# Substitutions in a minibinder against a DUF6950 domain-containing protein

The target was a DUF6950 domain-containing protein from a marine sediment metagenome.

Target sequence: MILPRVLDWRSRLVPWAEGLRGEPYEWGLTDCGKIACAALAEMFGQDIAALPPYTTAAEAVRVLSAAGGAGGIMQRLGAEPVTSMFLQSGAIVVDPDKGDEHFPGIYVYVEPILITSHLETGVEWYEREGVLGANAVVFNLWEALLPDG

Starting binder sequence: MTAADYKARYYQRQLRRLIKYLKNASGKGRKAIMKLIKKVVKRMMAVSKVSPGVRQEEVEDILRDVIEAFREAQ

This is the structural model for those sequences.
């Protein structure tokens, strides 16, 4: 099945971003993996990432690894990895040189801001300039490839 | 809508998601999900107290769903 973004996906990202801004970090709730899943759910109208629940750092690492990592999930959904030169609103960005000892940096781009979550400071908004490292990988998912049943 | 209203909405949506997972969970996974739901409920309640755009009926509806899901998980 091919599932496009919902027509109003841009406006749906506003309450997602505003609601998360400044929230404290919690594994399974407001960590960078789960907030990215929630952003995708807003854009596509359903939980397309289908990342299982977890409550600890150790569980989060196992769950994400078993799913093939953030990049693996996005590629299975049909997004090709591109460089930050091709960053578009709604993108999921994976930066292996950011994040913490448990997770890579996982950002959602809501033009013109990048949104992620940090263990020590919680959910943060960044202007694009100077945030992403050279090894950052961008996934612009416009249509999701989902199982037929 | 205020920032608090948006935060309450986020936690409401997460509760809906977790309830679905709880219905399909068993064993230790069930207990872990119930513990996470309790944490999210606490956070949602705290934010809802300062959320003028969130109606009491909305909060009561999702709390009812949580209670029912917990009963079914017992």
């Amino acid at each position: 099945m091919i599932l496009p973004r919902v027509l109003d996906w841009r406006s749906r990202l506003v309450p997602w971003a505003e609601g998360l801004r400044g929230e404290p970090y919690e594994w399974g709730l407001t960590d960078c993996g789960k907030i990215a899943c929630a952003a995708l759910a807003e854009m596509f109208g359903q939980d397309i990432a289908a990342l299982p629940p977890y409550t600890t750092a150790a569980e989060a690492v196992r769950v994400l690894s078993a799913a093939g990592g953030a990049g693996g999930i996005m590629q299975r959904l049909g997004a090709e990895p591109v460089t930050s030169m091709f960053l578009q609103s709604g993108a999921i960005v994976v930066d292996p040189d950011k994040g913490d000892e448990h997770f890579p940096g996982i950002y959602v781009y809501v033009e013109p801001i990048l949104i992620t979550s940090h263990l020590e400071t919680g959910v943060e908004w960044y202007e694009r300039e100077g945030v992403l490292g050279a090894n950052a990988v961008v996934f612009n998912l416009w249509e999701a490839l989902l199982p037929d049943g | 809508m205020t920032a608090a209203d948006y935060k309450a909405r986020y936690y409401q949506r997460q509760l809906r998601r977790l309830i679905k997972y709880l219905k399909n969970a068993s064993g230790k996974g069930r207990k872990a999900i119930m513990k996470l739901i309790k944490k999210v409920v606490k956070r949602m309640m705290a934010v809802s107290k300062v959320s003028p755009g969130v109606r009491q009926e909305e909060v009561e509806d999702i709390l009812r769903d949580v209670i029912e899901a917990f009963r079914e998980a017992q």

Every structure and binding effect described here was predicted by computation, and none was measured.

## Trial 1: p.Tyr21Arg

Relative to the starting design, which was the first parent sequence, p.Tyr21Arg made the predicted interaction far weaker. Tyr21, in binder helix 1, had rested against target Pro52 and Pro53. The variant could not be placed reliably on the target, but aromatic rings pair well with prolines, and losing that pairing may have been costly in this background. The substitution was dropped.

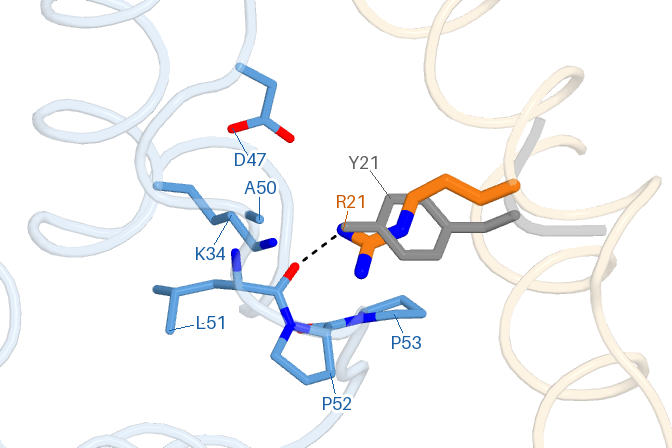
The p.Tyr21Arg site, with the old side chain in gray, the new one in orange and target residues, including Pro52 and Pro53, in blue. These views use one predicted model apiece and draw its polar contacts as dashes; the text goes by what most predictions agree on, which may be fewer bonds.

## Trial 2: p.Ala32Arg

Carrying p.Ala32Arg, the binder formed a predicted interaction that roughly matched that of the parent sequence. Ala32, in binder helix 2, had only grazed target Thr55. Arginine reached target Glu59 and formed a salt bridge, but also approached the positive target Arg62, so attraction and repulsion may have cancelled. The parent sequence was kept.

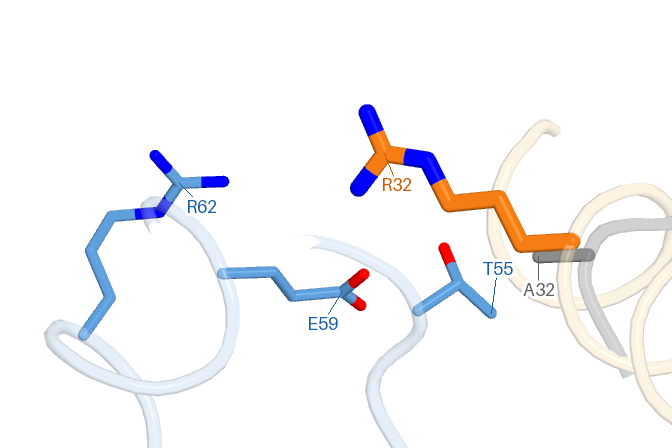
The p.Ala32Arg site with target Thr55, Glu59 and Arg62.

## Trial 3: p.Lys39Phe

The p.Lys39Phe variant was compared with the parent sequence, and its predicted binding was worse. Lys39, in binder helix 2, had lain against target Glu26. No dependable arrangement emerged for the variant, although a nonpolar ring would plausibly make a poor neighbor for a carboxylate. Lysine stayed.

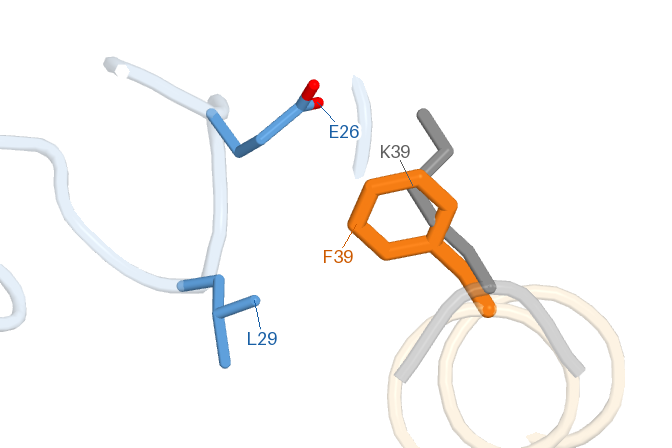
The p.Lys39Phe site with target Glu26 and Leu29.

## Trial 4: p.Tyr11Trp + p.Tyr21Arg + p.Lys39Arg

Relative to the parent sequence, p.Tyr11Trp + p.Tyr21Arg + p.Lys39Arg made the predicted interaction far stronger. In binder helix 1, Trp11 preserved tyrosine's hydrogen bond to target Glu23 and its contact with target Leu29, while the larger ring also reached target Thr30. Binder Arg39 added a salt bridge to target Glu26 and contact with target Leu29. Binder Arg21 gave up the proline contacts for a hydrogen bond to the backbone of target Leu51, close to the like charge of target Lys34.

Elsewhere, binder Ala32 and Lys35 settled against target Pro53 and Thr55, respectively. Binder Tyr10 exchanged target Leu29 and Ala38 for Gly19, and binder Gln14 lost target Leu29. Because p.Tyr21Arg alone had been harmful, the gain probably depended on one or both of its companions. The triple variant became the parent sequence.

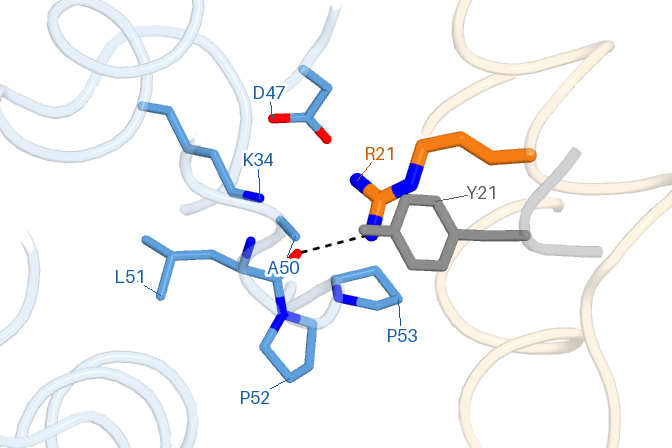
The p.Tyr21Arg site with target residues including Lys34, Leu51, Pro52 and Pro53.

## Trial 5: p.Gln14Met

With p.Gln14Met, the binder formed a weaker predicted interaction than the parent sequence did. At this helix 1 position, both side chains merely brushed target Ala38, so the local contacts did not explain the decline. Farther away, binder Lys7 lost a hydrogen bond to the backbone of target Gly19, and binder Arg43 gained contact with target Glu26. Glutamine was retained.

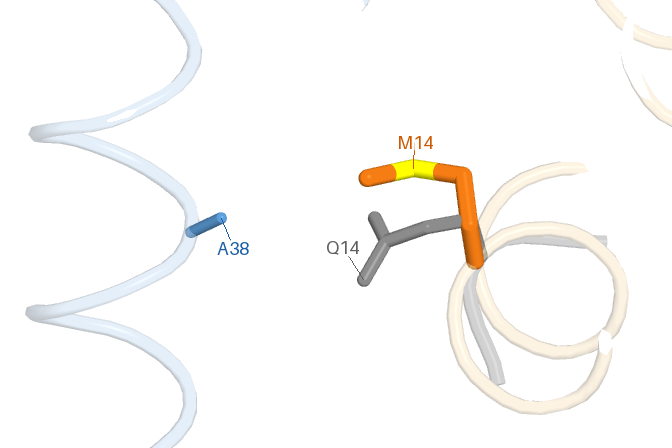
The p.Gln14Met site with target Ala38.

## Trial 6: p.Lys7Phe

The p.Lys7Phe variant was assessed against the parent sequence and predicted to bind far worse. Lys7, in binder helix 1, had donated hydrogen bonds to the backbone of target Gly19 and Arg21 and formed a salt bridge with target Glu23. A phenyl ring can do neither, which probably accounted for the loss, though the variant's binding geometry was uncertain. It was discarded.

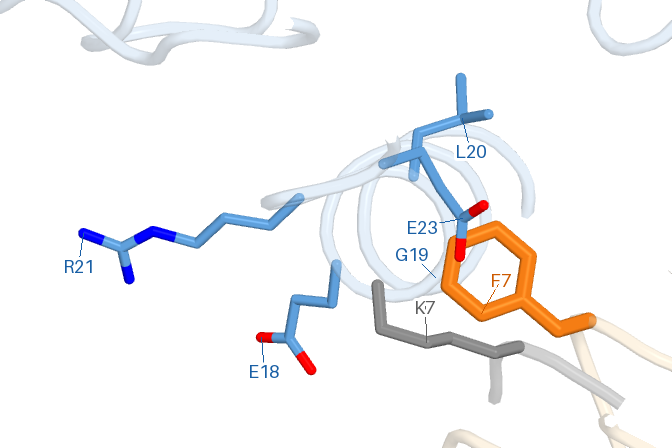
The p.Lys7Phe site with target residues including Gly19, Arg21 and Glu23.

## Trial 7: p.Lys7Ile + p.Arg13Gln

Compared with the parent sequence, p.Lys7Ile + p.Arg13Gln greatly weakened the predicted interaction. The pair stripped binder helix 1 of the Lys7 amino group and of the charge through which Arg13 had paired with target Glu42. No trustworthy complex was obtained. Losing the lysine may have sufficed, given trial 6, but the effects could not be separated. Neither substitution was kept.

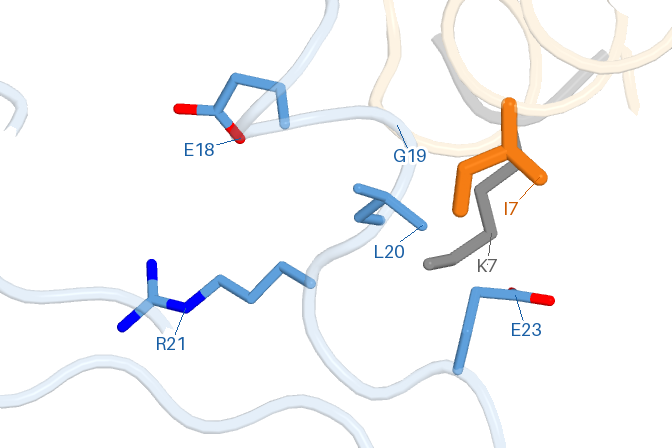
The p.Lys7Ile site, with the variant superimposed on the parent's pose, beside target residues including Gly19, Arg21 and Glu23.

## Trial 8: p.Leu36Arg

Carrying p.Leu36Arg, the binder had a far weaker predicted interaction than the parent sequence. Leu36, in binder helix 2, had nestled among target Gly28, Leu29 and Thr55, spanning separate loop segments. The variant could not be positioned with confidence; presumably a long, charged side chain fitted poorly where a compact hydrophobic one had been. Leucine remained.

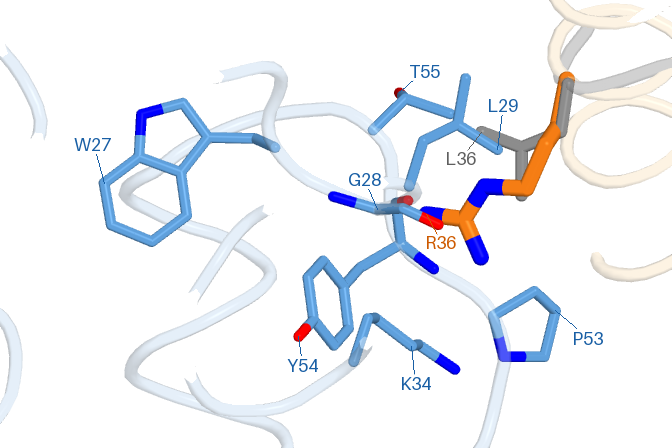
The p.Leu36Arg site, with the variant superimposed on the parent's pose, beside target residues including Gly28, Leu29 and Thr55.

## Trial 9: p.Arg21Met + p.Leu36Asp + p.Arg39His

The p.Arg21Met + p.Leu36Asp + p.Arg39His variant was set against the parent sequence, and its computed binding was far worse. Binder Met21 lost the hydrogen bond to target Leu51, and binder Asp36 only skimmed the surface that leucine had covered. Binder His39 held target Glu26 by a hydrogen bond instead of a salt bridge, while binder Trp11 lost its hold on target Glu23 and Leu29. A charge at binder position 36 was a likely contributor, as in trial 8, but was not isolated. The variant was dropped.

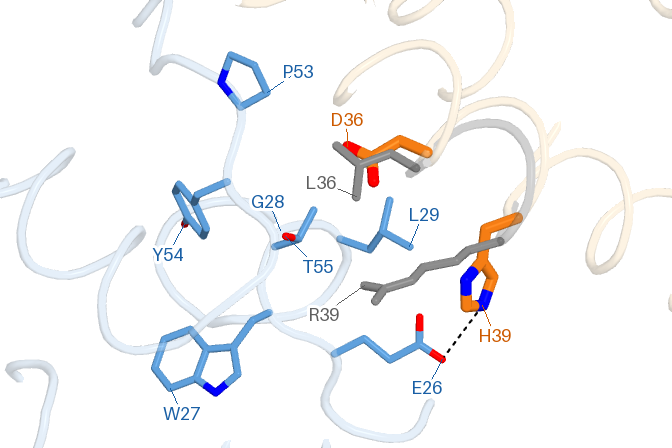
The p.Leu36Asp and p.Arg39His sites with target residues including Glu26, Gly28, Leu29 and Thr55.

## Trial 10: p.Arg21Lys

Relative to the parent sequence, p.Arg21Lys left the predicted interaction about as strong. Binder Lys21 traded the backbone hydrogen bond with target Leu51 for a salt bridge with target Asp47, and remained near the positive target Lys34. The two polar arrangements appeared to be of similar value, and arginine was kept.

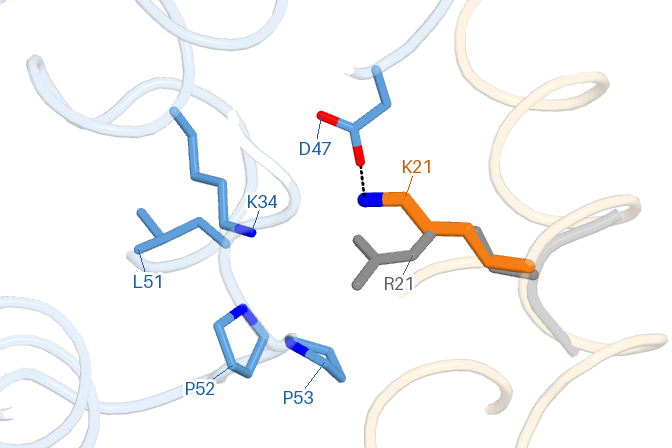
The p.Arg21Lys site with target residues including Lys34, Asp47 and Leu51.

## Trial 11: p.Arg39Gln

With p.Arg39Gln, the binder's predicted interaction approximately matched that of the parent sequence. Binder Gln39 lost the salt bridge to target Glu26 and the contact with target Leu29, yet still lay against the glutamate and hydrogen-bonded to it. A neutral donor therefore seemed adequate, whereas the phenylalanine of trial 3 had offered no donor at all. The parent sequence was unchanged.

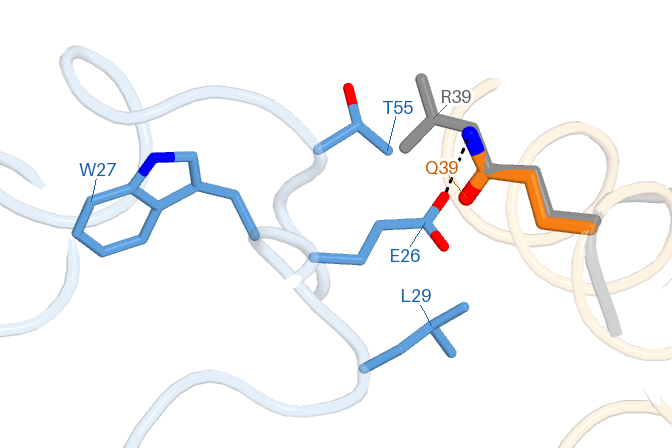
The p.Arg39Gln site with target Glu26, Trp27, Leu29 and Thr55.

## Trial 12: p.Val40Tyr

The p.Val40Tyr variant was compared with the parent sequence and predicted to bind worse. In binder helix 2, tyrosine kept valine's contact with target Leu29 and added a hydrogen bond to the backbone of target Gly28. Despite other new contacts along helix 1, binder Trp11 separated from target Glu23, and binder Lys35 from target Thr55. The bulky ring may have gained its bond at the expense of the surrounding fit. Valine stayed.

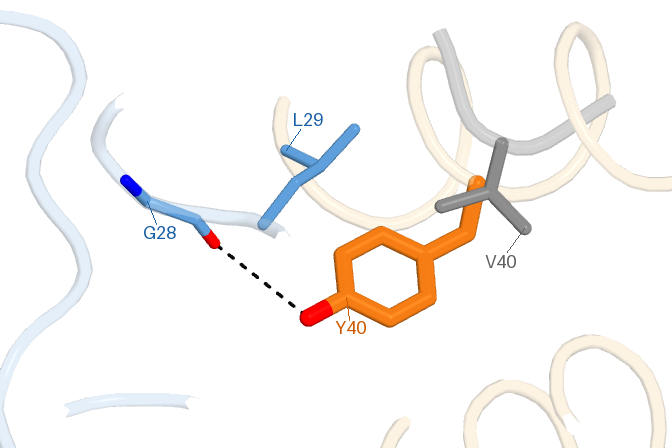
The p.Val40Tyr site with target Gly28 and Leu29.

## Trial 13: p.Tyr10Val + p.Ala32Pro

Relative to the parent sequence, p.Tyr10Val + p.Ala32Pro weakened the predicted interaction. Both binder positions kept their partners: target Trp16, Gly19 and Leu20 for Val10, and target Pro53 for Pro32. Some contacts formed elsewhere, but binder Trp11 lost its hydrogen bond to target Glu23 and its contact with target Leu29. Either the smaller side chain in helix 1 or a proline straining helix 2 could have shifted the fit. Both were rejected.

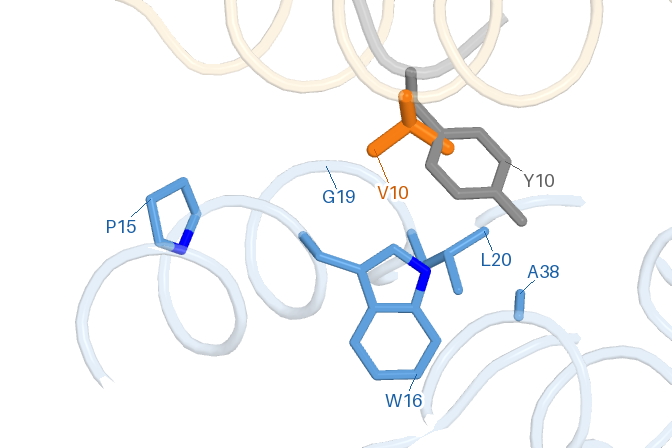
The p.Tyr10Val site with target residues including Trp16, Gly19 and Leu20.

## Trial 14: p.Trp11Tyr + p.Arg39Lys + p.Val40Ala

Carrying p.Trp11Tyr + p.Arg39Lys + p.Val40Ala, the binder formed a weaker predicted interaction than the parent sequence. Binder Tyr11 and Lys39 kept their polar links to target Glu23 and Glu26, respectively, but neither rested against target Leu29, which the small binder Ala40 still contacted. Binder Arg43 also lost its salt bridge to target Glu26. Thinner coverage of the target leucine was a plausible cause, though no single substitution could be blamed. None was carried forward.

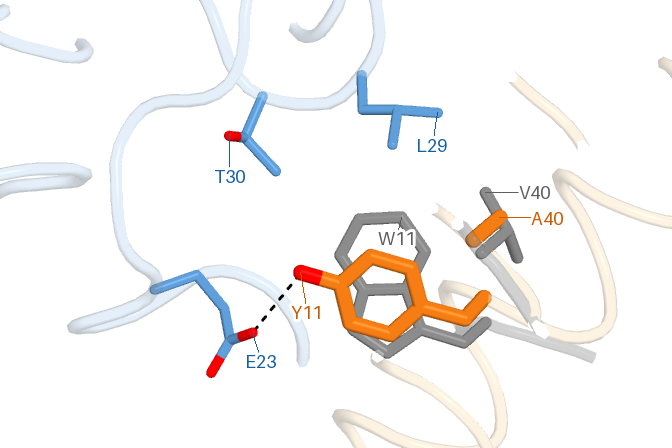
The p.Trp11Tyr and p.Val40Ala sites with target Glu23, Leu29 and Thr30.

## Trial 15: p.Gly29Asp + p.Ala32Arg

The p.Gly29Asp + p.Ala32Arg variant was assessed against the parent sequence, and its predicted binding was better. Early in binder helix 2, Asp29 pressed against target Pro53, which glycine had scarcely reached. Binder Arg32 extended along target Pro53 and Thr55 to a salt bridge with target Glu59, again near target Arg62. Since p.Ala32Arg alone had been neutral in the starting design, the gain may have come from the aspartate, the pairing or the altered background. This variant became the parent sequence.

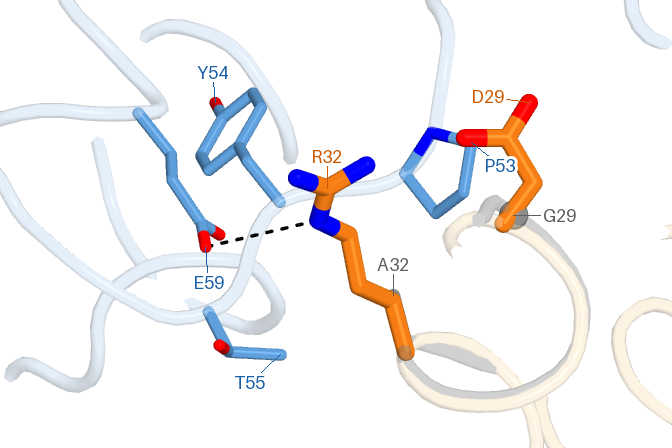
The p.Gly29Asp and p.Ala32Arg sites with target Pro53, Tyr54, Thr55 and Glu59.

## Trial 16: p.Val47His

Relative to the parent sequence, p.Val47His made the predicted interaction stronger. Val47, farther along binder helix 2, had made no persistent contact with the target. Histidine lay against target Glu23 and hydrogen-bonded to it. The benefit probably came from giving this carboxylate another polar partner without sacrificing existing contacts. The substitution joined the parent sequence.

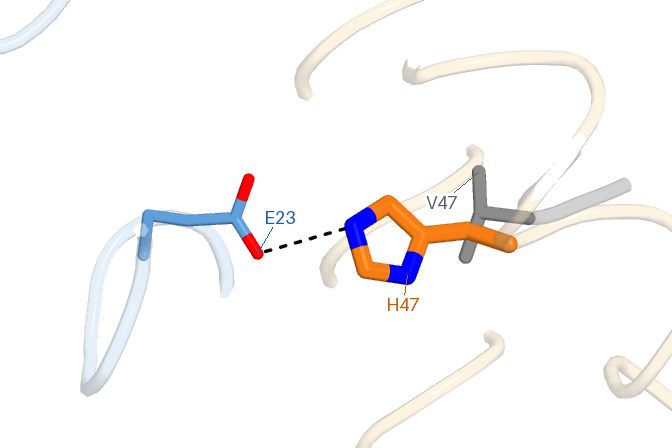
The p.Val47His site with target Glu23.

## Trial 17: p.Ile33Val

With p.Ile33Val, the binder formed a predicted interaction comparable to that of the parent sequence. The shorter helix 2 side chain still met target Pro53, and binder Arg21 gained contact with the same proline. Isoleucine's extra carbon thus appeared dispensable, but the parent sequence was retained.

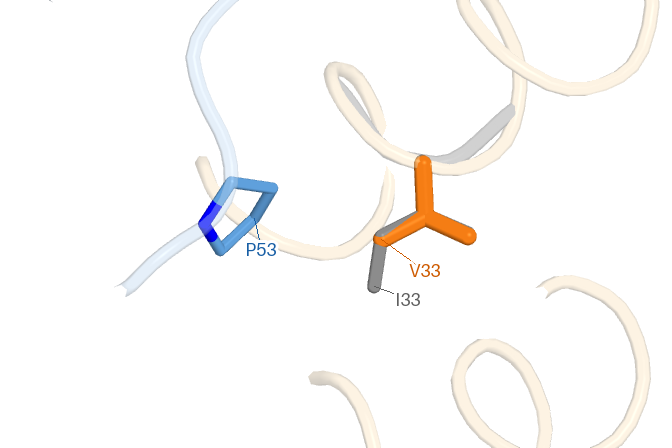
The p.Ile33Val site with target Pro53.

## Trial 18: p.Leu36Asn + p.Arg43Pro

The p.Leu36Asn + p.Arg43Pro variant was weighed against the parent sequence, and its computed binding was worse. Binder Asn36 kept target Leu29 and hydrogen-bonded to the backbone of target Tyr54, but lost target Gly28 and Thr55. Binder Arg43 had formed salt bridges with target Glu23 and Glu26 and a hydrogen bond to the backbone of target Pro24. Proline made no lasting contact and may also have distorted helix 2. Either substitution could have caused the decline, and neither was kept.

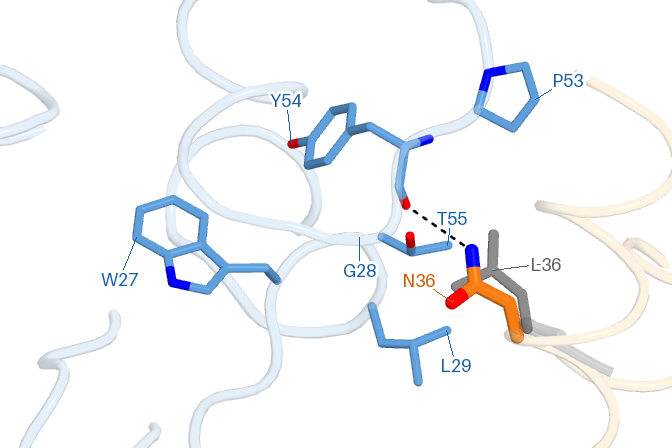
The p.Leu36Asn site with target residues including Gly28, Leu29, Tyr54 and Thr55.

## Trial 19: p.Gln12Met + p.Asp29Ser

Relative to the parent sequence, p.Gln12Met + p.Asp29Ser made the predicted interaction neither clearly stronger nor weaker. Position 12, in binder helix 1, had no stable target partner before or after. Binder Ser29 maintained contact with target Pro53, suggesting that aspartate's charge was unnecessary. Binder Lys7 lost its salt bridge to target Glu23 without evident net cost, hinting that its backbone hydrogen bonding mattered more. The parent sequence stood.

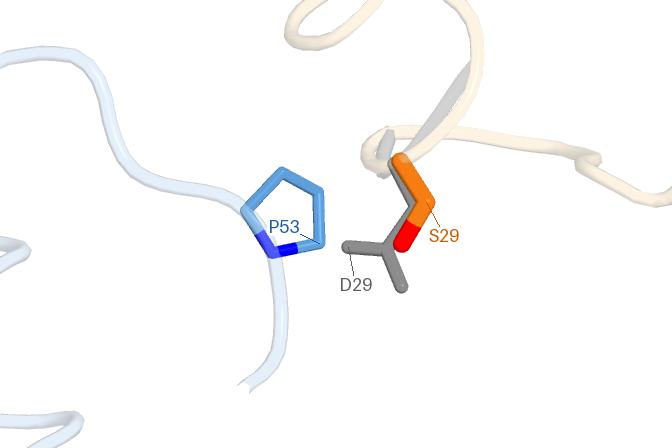
The p.Asp29Ser site with target Pro53.

## The best design and what the predictions favored

The best design arose in trial 16 and carried p.Tyr11Trp + p.Tyr21Arg + p.Gly29Asp + p.Ala32Arg + p.Lys39Arg + p.Val47His. It was predicted to bind far better than the starting design, with a confidently modelled interface.

Final binder sequence: MTAADYKARYWQRQLRRLIKRLKNASGKDRKRIMKLIKRVVKRMMAHSKVSPGVRQEEVEDILRDVIEAFREAQ

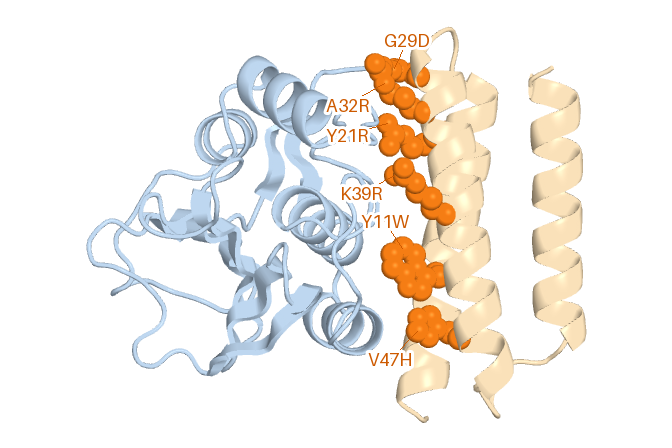
The whole final complex, with the target in pale blue, the binder in pale orange and side chains that differ from the start as orange spheres.

The predictions favored hydrophobic coverage of target Leu29, supplied by a large aromatic residue at binder position 11, leucine at 36 and a compact valine at 40. Nearby, binder Tyr10 covered target Trp16, Gly19 and Leu20.

Around this center, they favored hydrogen-bond donors and positive charges facing the target's carboxylates and exposed backbone. Binder Lys7, Trp11, Arg43 and His47 converged on target Glu23, with the lysine also bonding to the backbone of target Arg21. Arginine or glutamine at binder position 39 suited target Glu26. Binder Arg13 and Arg17 paired with target Glu42, although their individual value was not tested.

The edge around target Pro53 was more tolerant. In the later designs it accepted arginine or lysine at binder position 21, aspartate or serine at 29, and isoleucine or valine at 33, while binder Arg32 extended the interface to target Glu59.

The predictions disfavored nonpolar replacements for binder Lys7, charge at position 36, phenylalanine at 39, tyrosine at 40 and methionine at 14. Both variants with proline in helix 2 also fared worse, though each carried another substitution. Context mattered as well: p.Tyr21Arg was strongly disfavored alone, yet belonged to the design with the best predicted binding.